The target is the disintegrin domain of zinc metalloproteinase/disintegrin from Protobothrops flavoviridis.

Target sequence: TPVSGNEFLEAGEECDCGSPSNPCCDAATCKLRPGAQCADGLCCDQCRFKKKRTICRIARGDFPDDRCTGLSNDCPRWNDL

Starting minibinder: SKERKKFLLEIYNKMLPILKEMAKGINEEENKKKFIRILKEAREEKDEDYVEDLAMEMAKAYNKYAKDPKKKAKELLKILDKFIAQ

Predicted complex (target, then binder):
């Protein structure tokens, strides 16, 4: 299943250890605090993934709008095709 | 469901001629435009999780196998078959 992918689990667990404190992160361990799914990214809001199909980037040209997956803080890009 | 399968078969039928040309490495720019248009229209016609899942999985495979058109076409067909079969 897409949820079982290592990429999603790792993305949801990582924090930026080099920046000032983020309330979603435990800076000492570089891990998400308990209950947090994410710390940043276009598809992260208040330490939680945005809902699946939430628009996270408006399309240009003939490409569709980019939407959150609901399983990651990443906003996948259609125009990389 | 019968409605879901019917819709997925409509997408399959639109994609099949594109995938055949893709496997031969011909009309690449035009077929890319058609591929994107079919998925965009599908998302607009049915705002459903399974359509979003299909569109994203197909887009990922398209990019992943960009340098191997025959494998790209084969993997895209596999994805369509998977969704139709449930």

All structures and binding effects here are computed estimates that await experimental confirmation.

Problem: The starting design, our first reference, has no reliable placement on the target, so its contacts are unknown. Do F35->L and R43->Y in helix 2, with K60->V in helix 3, make it stick better?

Solution: No, predicted binding worsens. This candidate also lacks a reliable placement, and no single change can be blamed.

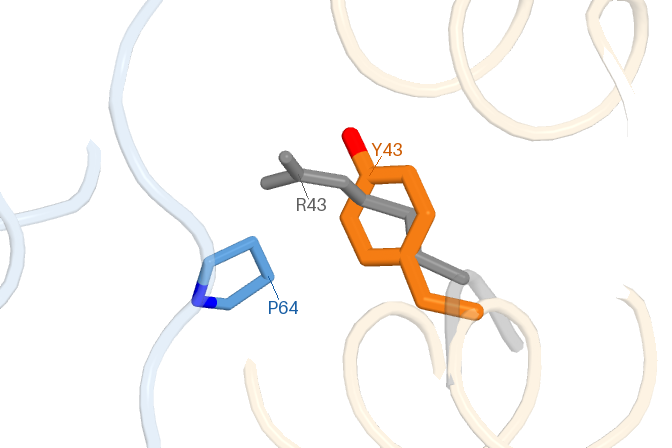
R43->Y near target P64, with the old binder overlaid on the new pose, the old side chain gray, the new orange and target residues blue. Here and below, any dashes link polar atoms that lie close in one sampled model; the discussion ignores those that don't recur across predictions.

Problem: What's the likely effect of K32->L in the binder's helix 2, D47->Y in a loop and A59->V in helix 3?

Solution: Likely a loss in binding. The docking stays uncertain, leaving no contacts to explain it.

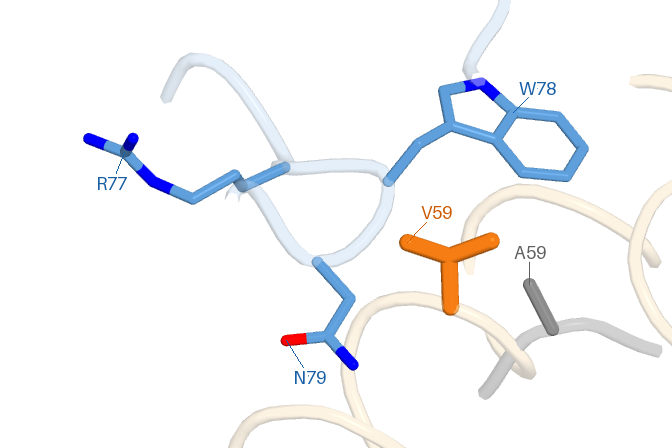
A59->V with target R77, W78 and N79.

Problem: Judge the candidate carrying only R43->W in helix 2: does binding drop?

Solution: Yes, it is predicted to drop. A bulky aromatic replaces a flexible, positive side chain, but where it meets the target is unresolved.

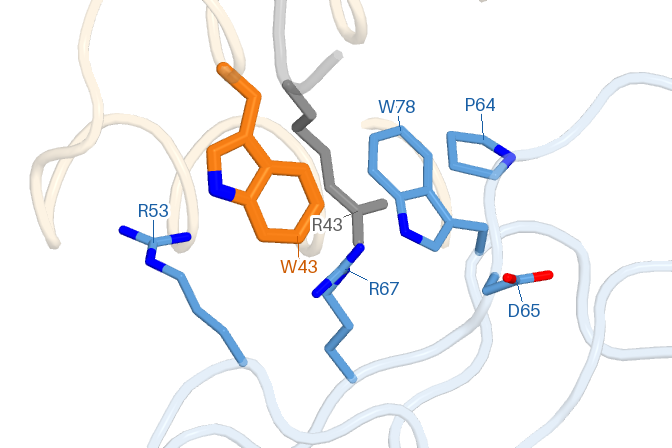
R43->W with target R53, P64, D65, R67 and W78.

Problem: Predict the direction in which E52->D, in the binder's helix 3, shifts affinity.

Solution: Downward; affinity likely drops. The side chain shortens and keeps its negative charge, and no dependable binding mode emerges.

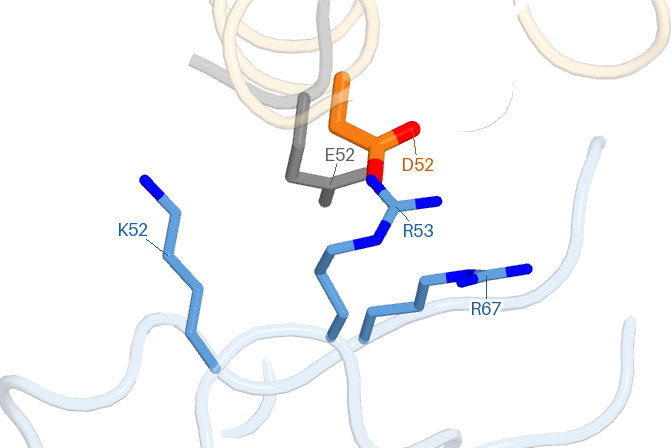
E52->D with target K52, R53 and R67.

Problem: Is E52->A, which removes that charge and most of the side chain, tolerated without loss of affinity?

Solution: No, computed affinity falls. Removing the acid is evidently not enough, though the uncertain geometry hides the reason.

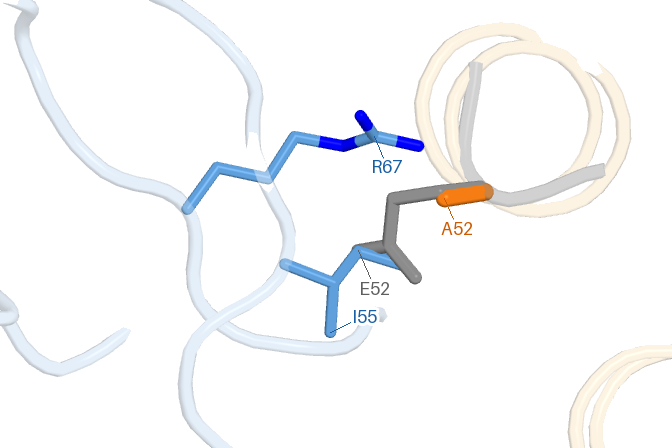
E52->A with target I55 and R67, the old binder overlaid on the new pose.

Problem: Does R43->L, an aliphatic change in helix 2, make the binder stick better?

Solution: No, modelled binding is worse. Hydrophobicity here does not by itself settle the binder onto the target.

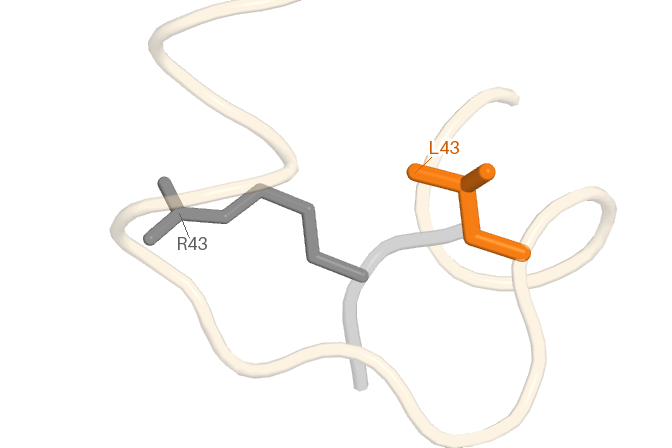
R43->L, the old binder overlaid on the new pose, with no target residue near enough to draw.

Problem: What's the likely effect of R43->Q, which is polar but uncharged?

Solution: Likely a loss in binding, again without trustworthy contacts to interpret. The starting design remains the reference.

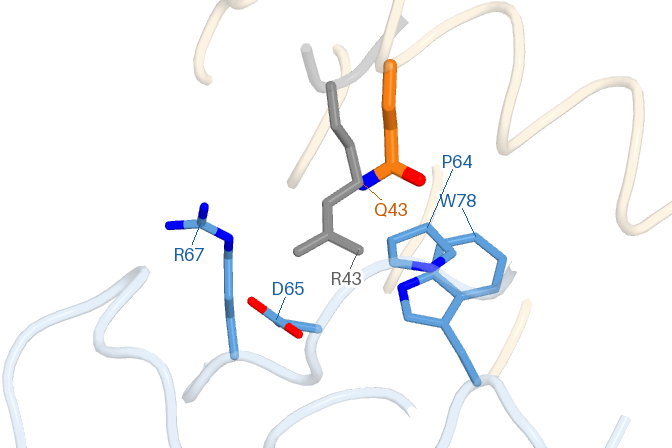
R43->Q with target P64, D65, R67 and W78.

Problem: Judge the candidate combining F7->K in helix 1 with I36->F and I38->F in helix 2: does binding drop?

Solution: No, it is expected to hold roughly steady. The placement is still unclear, and these changes are not kept.

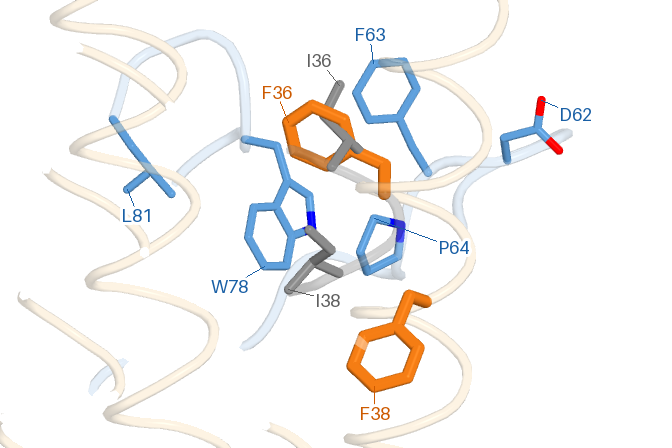
I36->F and I38->F with target D62, F63, P64, W78 and L81.

Problem: Predict how A59->M and N63->M, at binder helix 3 positions with no established contacts, shift affinity.

Solution: Upward; affinity likely rises slightly, and this candidate becomes the reference. The binder now has a credible placement: its M59 rests against target P76, W78 and L81, and its M63 against target L81. The long, flexible methionines plausibly reach a hydrophobic patch that alanine and asparagine cover poorly, although their separate contributions are unknown.

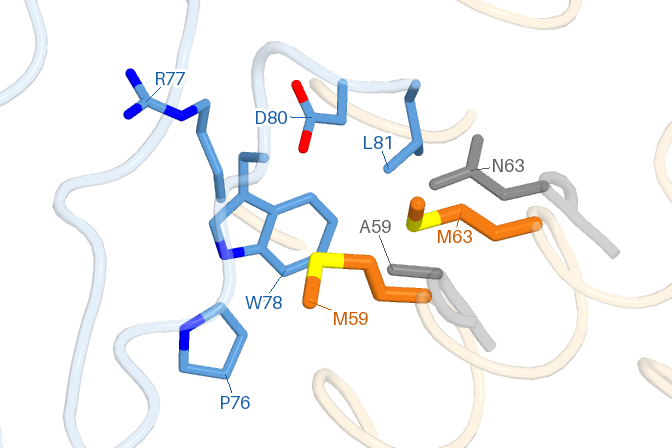
A59->M and N63->M with target P76, R77, W78, D80 and L81.

Problem: Binder A55, in helix 3, lies against target W78. Is A55->Y tolerated without loss of affinity?

Solution: No, predicted affinity falls, and the change is dropped. The docking becomes uncertain again, perhaps because tyrosine crowds the space that alanine leaves for the target's tryptophan.

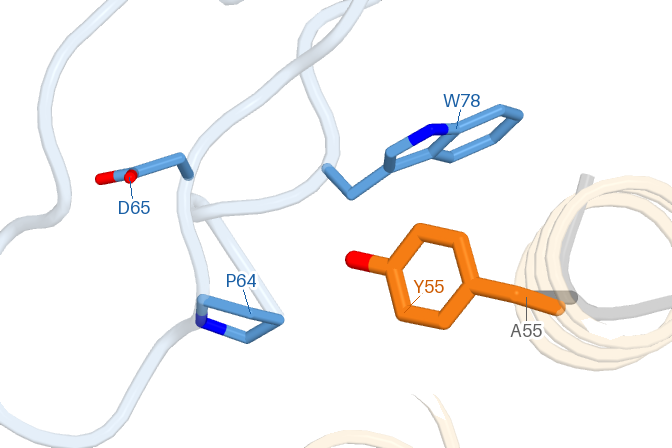
A55->Y with target P64, D65 and W78.

Problem: Binder A73 and D81, in helix 4, make no lasting contact with the target. Do A73->I and D81->E make the binder stick better?

Solution: No, computed binding stays roughly where it was, and the reference stands. Neither new residue engages the target, which may explain the result. Elsewhere, binder F35 loses contact with target L81, and binder I36 with target P64, at no evident cost.

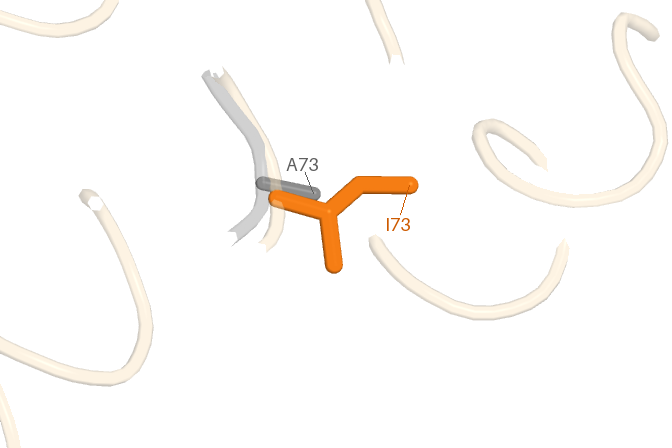
A73->I, with no target residue near enough to draw.

Problem: Binder R43 hydrogen-bonds to the backbone of target D65 and presses against the similarly charged target R67. Binder D47 forms salt bridges with target R53 and R67, while binder E52 touches both arginines and pairs with the charge of R67. What's the likely effect of R43->I, D47->E and E52->V together?

Solution: Likely a large gain in binding, making this the reference. Binder I43 only grazes target P64, binder E47 has no persistent partner, and binder V52 sits against target R53 and R67. Binder I36 trades target P64 for W78, and binder D49 and D53 now touch target R53.

Relieving repulsion between arginines may help, and valine may suit the nonpolar stems of the target's arginines. Yet replacing binder R43 alone with W, L or Q fares worse, as does replacing E52 with D or A. The gain may therefore need these particular shapes or their combination; no single change earns the credit.

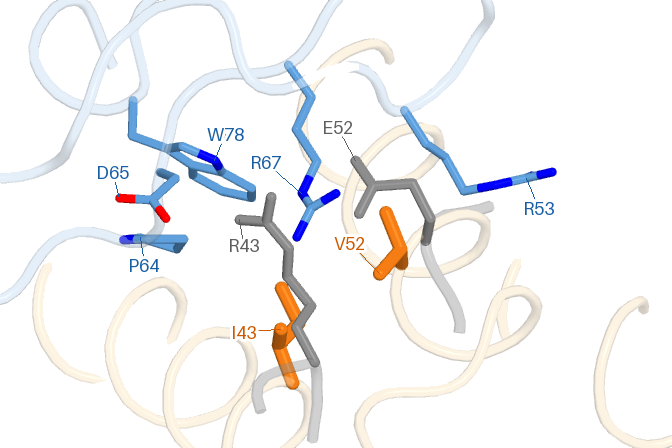
E52->V and R43->I with target R53, P64, D65, R67 and W78.

Problem: Binder Y12, in helix 1, has no consistent target contact. Judge the Y12->K candidate: does binding drop?

Solution: No, modelled binding holds about steady, and the change is not kept. The lysine likewise finds no partner, suggesting this position lies outside the interface. Binder E47 gains a salt bridge to target R67 without apparent benefit.

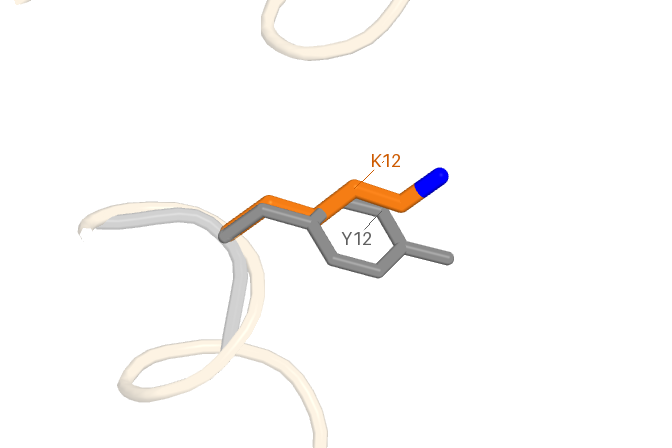
Y12->K, with no target residue close enough to show.

Problem: Binder K60, in helix 3, leans on target E7 and F8. Predict the direction in which K60->A shifts affinity.

Solution: Upward; affinity likely rises slightly, and the change joins the reference. Alanine gives up those contacts, while binder E47 forms a salt bridge with target R67. That bridge also appears with Y12->K, so it is a doubtful explanation. Possibly, confining a flexible lysine costs more than its contacts return.

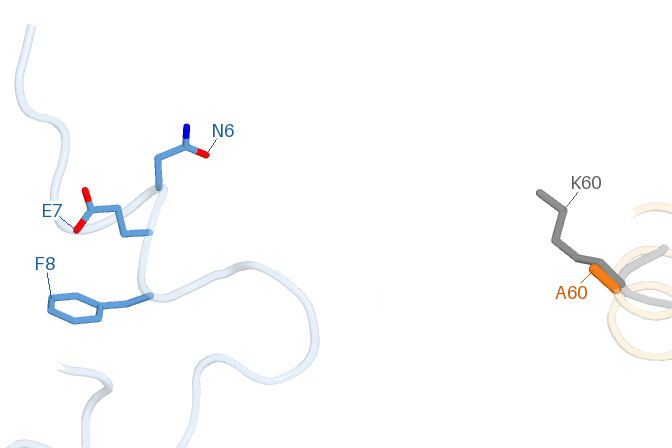
K60->A with target N6, E7 and F8.

Problem: Binder K40, in helix 2, lies along target D62, F63 and P64. Is K40->M tolerated without loss of affinity?

Solution: No, predicted affinity falls sharply, and the reference keeps its lysine. The candidate can no longer be placed reliably. Methionine has similar length but no charge, so a positive group near target D62 may matter, although no salt bridge is seen there.

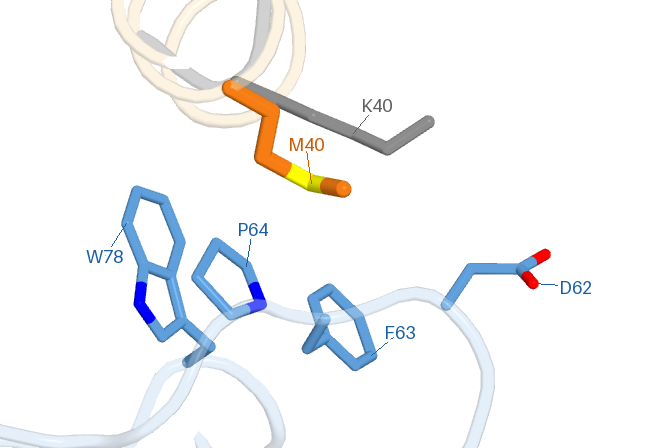
K40->M with target D62, F63, P64 and W78, the old binder overlaid on the new pose.

The best design overall carries R43->I, D47->E, E52->V, A59->M, K60->A and N63->M. It has a confidently modelled interface and is predicted to bind far better than the start.

Final sequence: SKERKKFLLEIYNKMLPILKEMAKGINEEENKKKFIRILKEAIEEKEEDYVVDLAMEMMAAYMKYAKDPKKKAKELLKILDKFIAQ

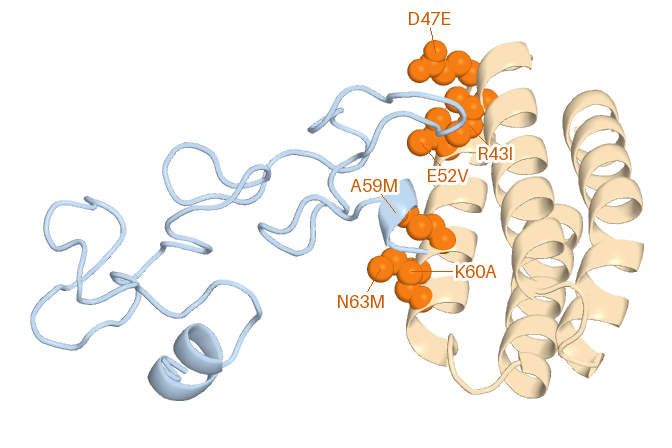
The final complex, with the target pale blue, the binder pale orange and side chains that differ from the start as orange spheres.

The predictions favor a binder whose helices 2 and 3 cover target W78 and L81 with largely nonpolar side chains: F35, I36, L39, a small A55, Y62, and the long M59 and M63. Binder K32 adds a hydrogen bond to the backbone of target L81, and binder K40 lies against the target's D62 to P64 loop.

Around target R53 and R67, they favor nonpolar packing from binder V52 and M56, bordered by salt bridges from binder E47, D49 and D53. Binder I43, E47 and V52 are supported only as a set, and alanine is slightly preferred to lysine at binder position 60. The binder changes they argue against are a bulky tyrosine at 55, an uncharged methionine at 40, and lone swaps to W, L or Q at 43 or to D or A at 52.